Side-chain swaps in a nanobody against a bacterial phosphatidic acid phosphatase type 2/haloperoxidase domain-containing protein

Target sequence: METLLDYDRSLFYFLNAVFTNPVFDAVMPFVTDKANFLEIILLSWFAIFTLTGVKGRKTALILLVIVLISDQTTNLLKELFHRIRPCTALSDVRLLVGCGDSYSFPSNHATNIFATMLYLSYKYRMLSPLFIAIALTVAYSRVYVGVHYPLDITGGAVLGAGISFVAVTAERKLLPEQKMRGTD

Starting nanobody: QVQLQESGGGLVQAGGSLRLSCAASGGTFSINLMGWFRQAPGKEREFVAASEKYDGNTYYADSVRGRFTISRDNAKNTVYLEMNSLKPEDTAVYYCAAARYNYRKNPSPDRFDFWGQGTQVTVSS

Here is the predicted structure of the unmutated complex.
Amino acid sequence: METLLDYDRSLFYFLNAVFTNPVFDAVMPFVTDKANFLEIILLSWFAIFTLTGVKGRKTALILLVIVLISDQTTNLLKELFHRIRPCTALSDVRLLVGCGDSYSFPSNHATNIFATMLYLSYKYRMLSPLFIAIALTVAYSRVYVGVHYPLDITGGAVLGAGISFVAVTAERKLLPEQKMRGTD
Amino acid sequence: QVQLQESGGGLVQAGGSLRLSCAASGGTFSINLMGWFRQAPGKEREFVAASEKYDGNTYYADSVRGRFTISRDNAKNTVYLEMNSLKPEDTAVYYCAAARYNYRKNPSPDRFDFWGQGTQVTVSS
């Protein structure tokens, strides 16, 4: 455990302070702040809800449930582990956004973005590369801007993937869709 | 380019008060910390106070703690230094400074990227 945490800190310093450039300094603070994307998120959710019929309504409502479960599960886990954020615990962190006051492990951003993007990848497979790129970029941005360790991100991604998997399985069992009539 | 404009310096008697202002313009979205340094004749520039853009945290040098108050108006990209109970030892040129990165625990001049031209504060006995 302590050796793993030592590697975690070392990777954090590398990503936050060594593997840096001016483009990422501008882009990552923008990407990591969900307020910058609130309109796009709301419009996209509303478009799914209204423009793809009953299937779209189901997808949109399940997304809301996924976010709620993801956020609450993450908050419960934060209260179990009590990990202190790098911007509070470490010296010489290159902090590009506010640190906040919640615990570090696991990352809410990482958990929420992986849970939602992996579910969307299941529902809209042609757009899967875009959704995965979004999840990876948002998750990476948390380490780059100085607010989370890589292990917080990995834990969030695993938790988010698990939540997405459960949501897909539950949807298939409890809300099955009728097969389309007329094959070929 | 970020530009910093100070105002509010001047002459005041010991025990008096002054309020310094510093307005930032240009690419201010990249600024995460703003604050004040001062330099007395023949001395090195020393940290006075800083305010974070986020989280609301403020930092003070030991020599001014309890007497000076820093505050920030994010809508105007402006930081204020309320200096109370001024002493002749506070006489210096006060420089506004801004930083791209918030290195919370080590507010040294090397960590600040943008500097104002300075405003003179003179405290007479």
């Amino acid at each position: 455990m302590e050796t793993l945490l030592d590697y975690d800190r070392s990777l954090f310093y590398f990503l936050n302070a060594v593997f840096t450039n001016p483009v990422f300094d501008a882009v990552m603070p923008f990407v990591t702040d969900k307020a910058n994307f609130l309109e796009i998120i709301l419009l996209s959710w509303f478009a799914i809800f209204t423009l793809t019929g009953v299937k779209g309504r189901k997808t949109a409502l399940i997304l809301l449930v996924i976010v709620l479960i993801s956020d609450q599960t993450t908050n419960l886990l934060k209260e179990l582990f009590h990990r202190i954020r790098p911007c509070t615990a470490l010296s010489d962190v290159r902090l590009l956004v506010g640190c906040g006051d919640s615990y570090s492990f696991p990352s809410n951003h990482a958990t929420n973005i992986f849970a939602t993007m992996l579910y969307l990848s299941y529902k809209y497979r042609m757009l899967s590369p875009l959704f995965i790129a979004i999840a990876l970029t948002v998750a990476y941005s948390r380490v780059y801007v100085g607010v989370h360790y890589p292990l917080d991100i990995t834990g969030g991604a695993v938790l988010g993937a698990g939540i997405s998997f459960v949501a897909v399985t539950a949807e298939r069992k409890l809300l099955p869709e009728q097969k389309m009539r007329g094959t070929d | 380019q970020v530009q910093l404009q100070e105002s509010g310096g001047g002459l005041v008697q010991a025990g008096g008060s002054l309020r310094l202002s510093c307005a930032a313009s240009g690419g201010t979205f990249s600024i995460n910390l703003m604050g004040w340094f001062r330099q007395a004749p023949g001395k090195e520039r020393e940290f006075v106070a800083a305010s974070e853009k986020y989280d609301g945290n403020t930092y003070y040098a030991d020599s001014v703690r309890g007497r000076f108050t820093i505050s920030r108006d994010n809508a105007k990209n402006t930081v204020y230094l309320e200096m109370n109970s001024l002493k002749p030892e506070d006489t210096a040129v006060y420089y506004c400074a801004a930083a791209r990165y918030n290195y919370r625990k080590n507010p040294s001049p090397d960590r600040f990227d943008f500097w104002g031209q300075g405003t003179q504060v003179t405290v007479s006995s």

The site comprised the target's helical C87 and T88 and its loop from S91 to G100, with target D25 alongside. All three nanobody CDRs made contact. Numbering is sequential along each chain, with no antibody scheme. Structures and binding effects here are all computed predictions, not measurements. Every swap was in the nanobody, and each variant was compared with the parent sequence, the best design up to that point.

D110E lengthened a CDR3 side chain that had no steady target contact. The modelled interface was about as stable as before. Glutamate also stayed clear of the target, which probably explains the indifference, and the parent sequence stood.

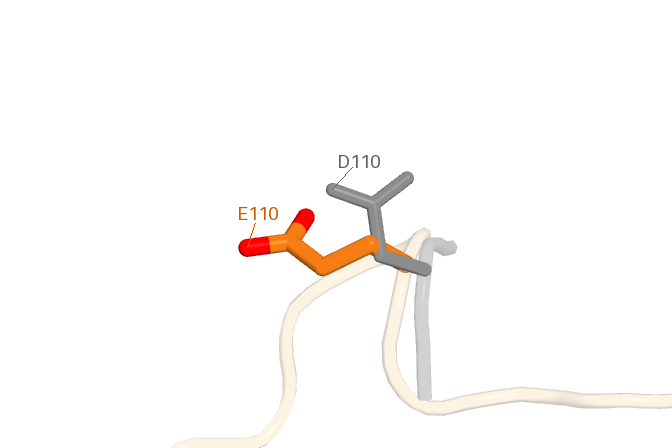
Close-up of D110E, with the old side chain gray and the new one orange; target residues, blue elsewhere, are too distant to appear. The close-ups each come from a single predicted structure, whose polar contacts are dashed; the text goes by what most predictions agree on, which may be fewer bonds.

Y101V replaced a CDR3 tyrosine that hydrogen-bonded to target D25 and lay against target D25, R94 and L96. The model predicted greatly improved binding, and this became the parent sequence. Valine kept R94 and L96 but gave up D25. Nanobody D55 gained packing with target C99, while N102, Y103 and K105 shed some contacts. A compact hydrophobic group may let the nanobody sit more comfortably on the target loop, outweighing those losses.

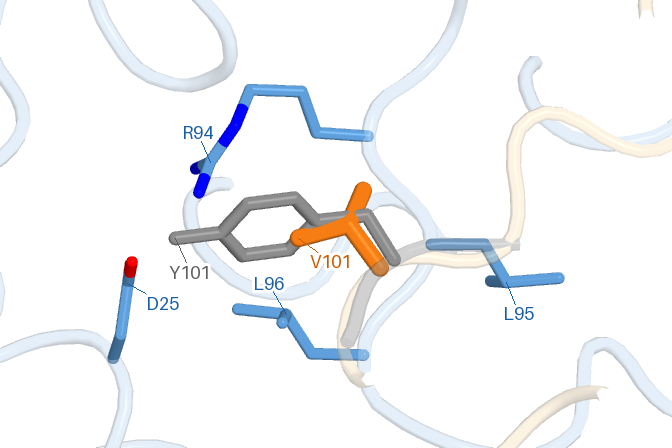
Y101V beside target D25, R94, L95 and L96.

N102F altered a CDR3 residue whose backbone hydrogen-bonded to that of target L95. The nanobody was now predicted to bind far less readily. Phenylalanine kept that bond and reached target L95, L96 and V97, but the pose shifted. Despite some gains elsewhere, nanobody N32 lost its packing with target L96, D55 its packing with target C99, and R104 its bond to target C87. The ring apparently made room at its neighbours' expense.

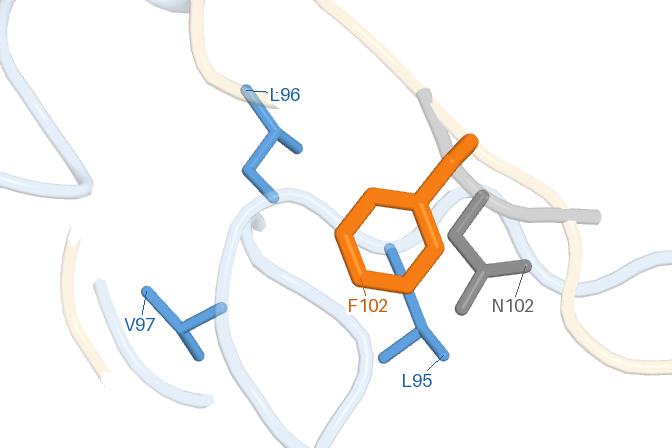
N102F beside target L95, L96 and V97.

Y54Q removed a CDR2 ring resting on target V97 and G98. With this swap, the prediction was looser binding. Glutamine reached only G98, suggesting that a flexible polar chain covered this nonpolar patch less well.

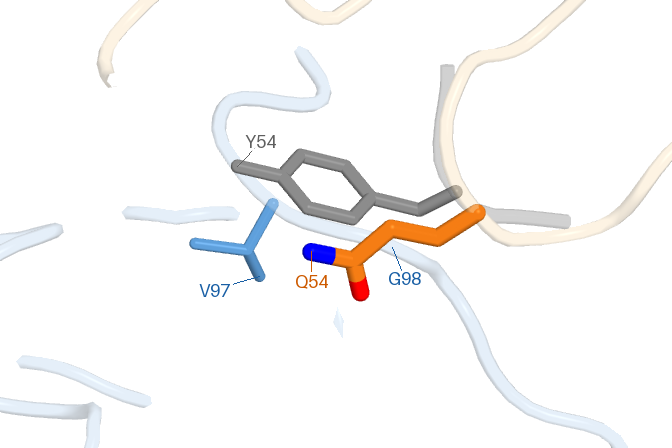
Y54Q beside target V97 and G98.

Y54F+K105I took the hydroxyl off the same ring and replaced a CDR3 lysine that no longer had a steady contact. The variant was expected to fall short of the parent sequence in binding. Phenylalanine still covered target V97 and G98, and isoleucine met target S91. These contacts did not explain the decline, and either swap could have caused it.

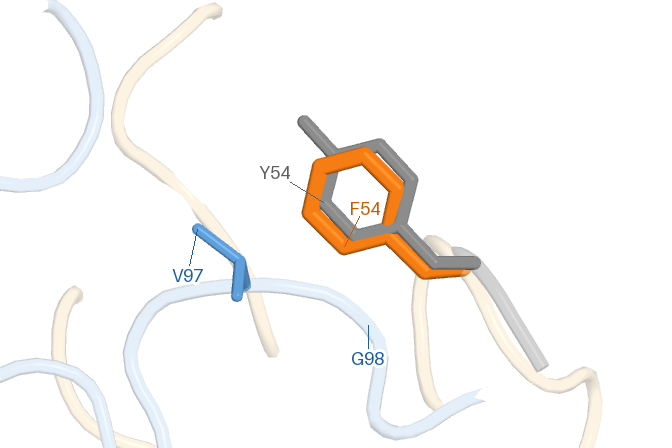
Y54F beside target V97 and G98.

L33I+R100K changed a CDR1 leucine with no steady contact and a CDR3 arginine that only grazed target L95 and L96. The modelled interface was more stable, and both swaps entered the parent sequence. Neither residue gained a contact, but nanobody N102 again leaned on target L95. A subtle adjustment of the CDR loops was plausible, though neither swap could be credited alone.

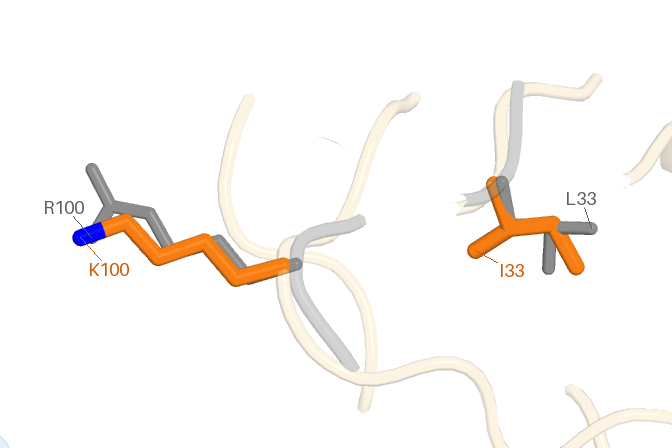
R100K and L33I, with no target residue near enough to draw.

D55P+N102D involved two backbone-binding positions. D55, in CDR2, lay against target G98 and C99 and hydrogen-bonded to the backbone of target C99 and G100, while N102 held target L95. The model predicted severely impaired binding and gave no reliable pose. Proline lacks aspartate's hydrogen-bond acceptors, and a new charge beside a leucine may also have been costly.

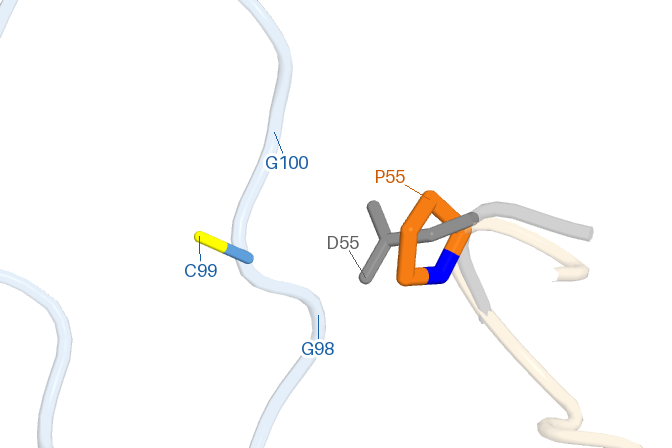
D55P overlaid on the parent pose, beside target G98, C99 and G100.

N102S+N106S shortened the asparagine on target L95 and another, also in CDR3, that hydrogen-bonded to target D92. This nanobody was expected to bind much less readily. The serines preserved the hydrogen bonds, but S102 no longer nestled against L95, and nanobody D55 lost its packing with target C99. Hydrogen bonds alone seemed insufficient without the snug fit around them.

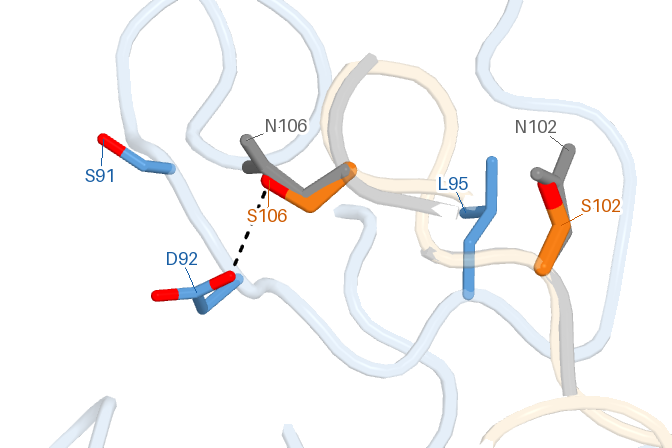
N102S and N106S beside target S91, D92 and L95.

K100R+V101Y restored two starting residues, where lysine had brushed target L95 and L96 and valine had rested on target R94 and L96. Far looser binding was predicted. Tyrosine regained its bond to target D25, and nanobody K105 its bond to the backbone of target T88. Although the swaps came together, the result agreed with the earlier preference for valine at 101 despite fewer polar contacts.

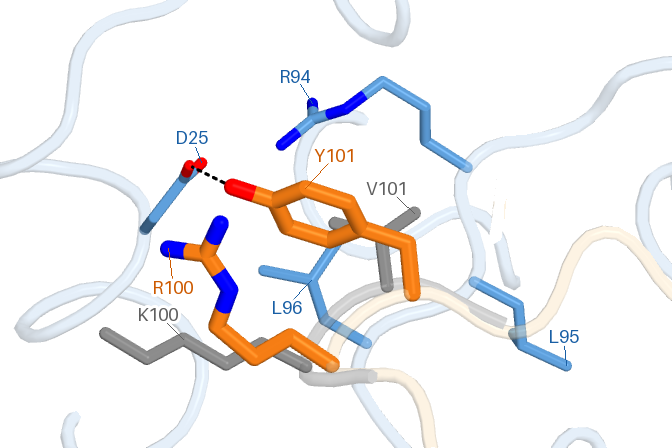
V101Y and K100R beside target D25, R94, L95 and L96.

D55E+Y103K lengthened the aspartate bonded to target C99 and G100 and replaced a CDR3 ring lying on target D92 and R94. The variant was expected to bind far more weakly than the parent sequence. No dependable pose emerged. Glutamate may have overshot the backbone, or lysine may have been a poor substitute for a flat ring beside a positively charged arginine.

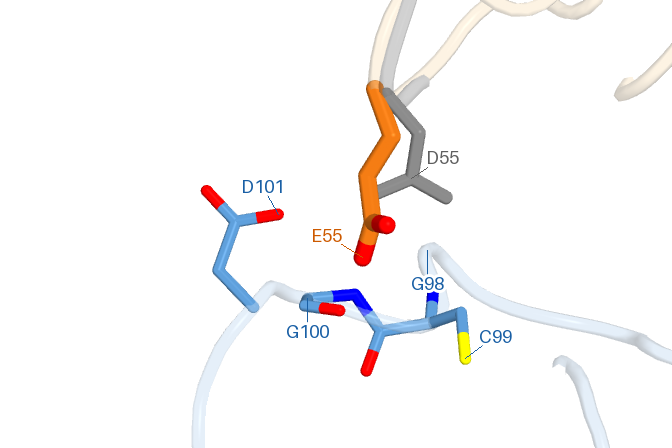
D55E overlaid on the parent pose, beside target G98, C99, G100 and D101.

Y54K+Y103F changed the tyrosine that by now touched only target G98, and the one on target D92 and R94. The interface was predicted to be much less stable. With the pose uncertain, the cost of an added charge at 54 could not be separated from that of a missing hydroxyl at 103.

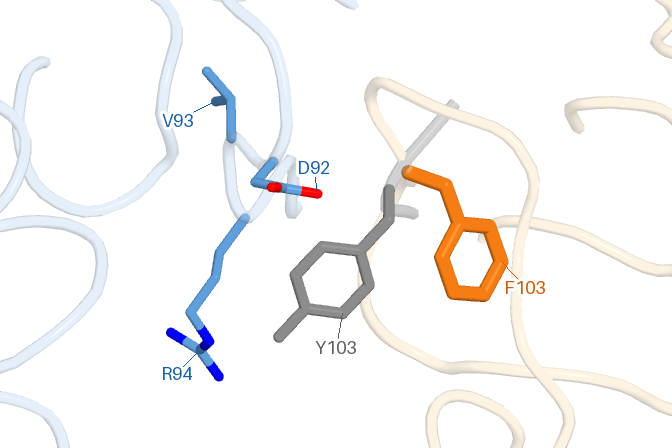
Y103F overlaid on the parent pose, beside target D92, V93 and R94.

V101P+R104Y replaced the valine on target R94 and L96, along with a CDR3 arginine that bonded to the backbone of target C87 and lay along target L95. Modelling indicated greatly impaired binding, without a trustworthy pose. Proline might have distorted CDR3 next to its backbone pairing, and tyrosine was unlikely to reproduce arginine's reach and bonding geometry.

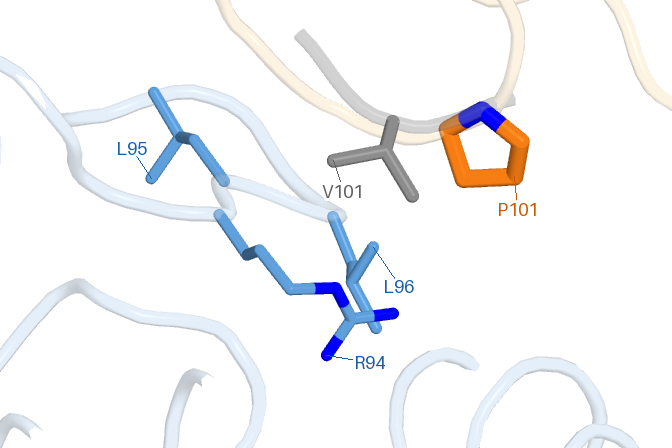
V101P beside target R94, L95 and L96.

N102K+R104W enlarged or reshaped both side chains touching target L95, including the one bonded to target C87. The nanobody was predicted to bind far less readily, and its placement was unresolved. Crowding around L95 or loss of the C87 bond could have been responsible.

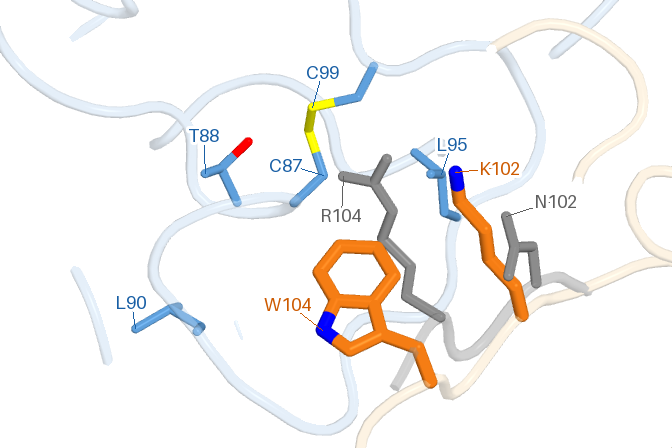
N102K and R104W overlaid on the parent pose, beside target C87, T88, L90, L95 and C99.

V101H+Y103R changed the residues on either side of target R94, which also touched target L96 and D92, respectively. The pair gave much looser predicted binding and no settled pose. Histidine brought a ring back to 101, while the new arginine may have been repelled by R94.

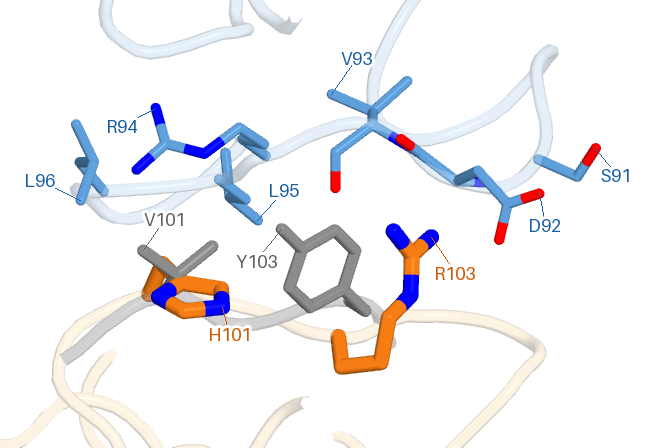
V101H and Y103R overlaid on the parent pose, beside target S91 through L96.

Y54V+Y103W shrank the tyrosine on target G98 and enlarged the one on target D92 and R94. Expected binding fell far below that of the parent sequence. Valine kept G98, tryptophan added target V93, and nanobody N106 gained a bond to the backbone of target S91. However, nanobody N32 lost its packing with target L96. As with N102F, extra contacts may have come with a poorer overall fit.

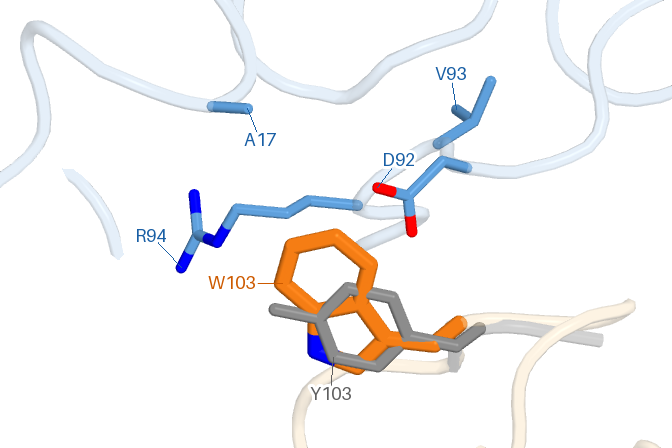
Y103W beside target A17, D92, V93 and R94.

N32F+Y54H replaced a CDR1 asparagine that touched target L96 and bonded to its backbone, plus the tyrosine on target G98. The computed interface was far less stable, and no convincing pose was found. Phenylalanine cannot make asparagine's side-chain hydrogen bond, a likely cost, though histidine may have contributed.

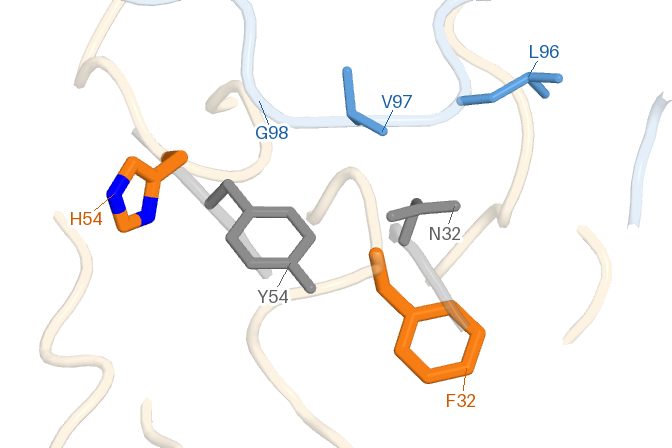
Y54H and N32F beside target L96, V97 and G98.

D55G removed the side chain that met target G98, C99 and G100. The model predicted impaired binding. Glycine made no steady contact, so this lone swap supported a useful role for the aspartate's hold on the target backbone.

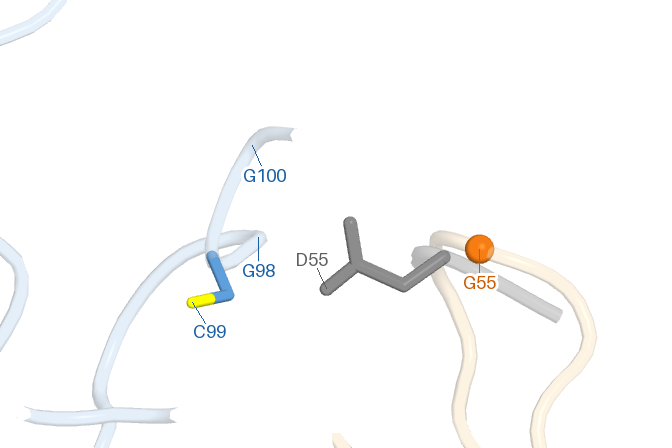
D55G beside target G98, C99 and G100.

D55N+R104D neutralized that aspartate and reversed the charge of the residue touching target C87 and L95. The nanobody was expected to bind much less readily, and its pose was unreliable. Aspartate at 104 could not donate a hydrogen bond as arginine did, and asparagine at 55 may have held the backbone more weakly.

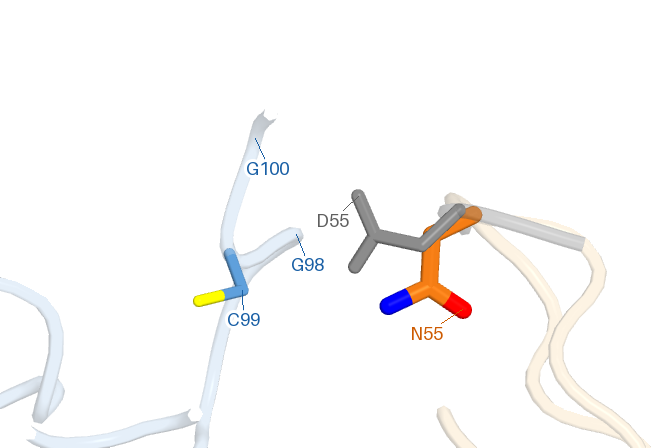
D55N overlaid on the parent pose, beside target G98, C99 and G100.

The best design overall was L33I+R100K+Y101V. It had a confidently modelled interface and was predicted to bind far better than the starting nanobody.

Final nanobody: QVQLQESGGGLVQAGGSLRLSCAASGGTFSINIMGWFRQAPGKEREFVAASEKYDGNTYYADSVRGRFTISRDNAKNTVYLEMNSLKPEDTAVYYCAAAKVNYRKNPSPDRFDFWGQGTQVTVSS

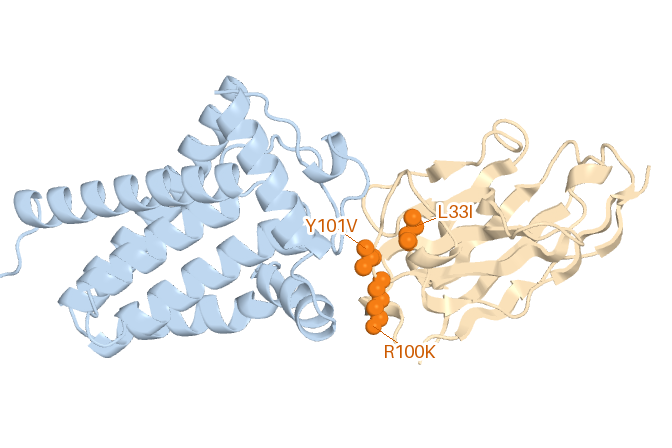
The whole final complex, target pale blue and nanobody pale orange, with side chains that differ from the start as orange spheres.

For this target, the predictions favor a close fit along its loop, with hydrogen bonds to exposed backbone. In the nanobody, that means compact, hydrophobic valine at 101 against target R94 and L96, modestly sized asparagine at 102 paired with target L95, and aspartate at 55 against the backbone of target C99 and G100. Tyrosine at 54, over target G98, was preferred to glutamine. I33 and K100 were favored as a pair.

The other contacts look worth keeping, though no single swap tested them: N32 bonding to target L96, the Y103 ring on target D92 and R94, the long R104 side chain reaching target C87, and N106 and R111 meeting target D92 through a hydrogen bond and a salt bridge. The predictions argue against bulky rings at 101 or 102, against stripping the side chain from 55, and against pursuing extra contacts, such as target D25, at the expense of the fit on the loop.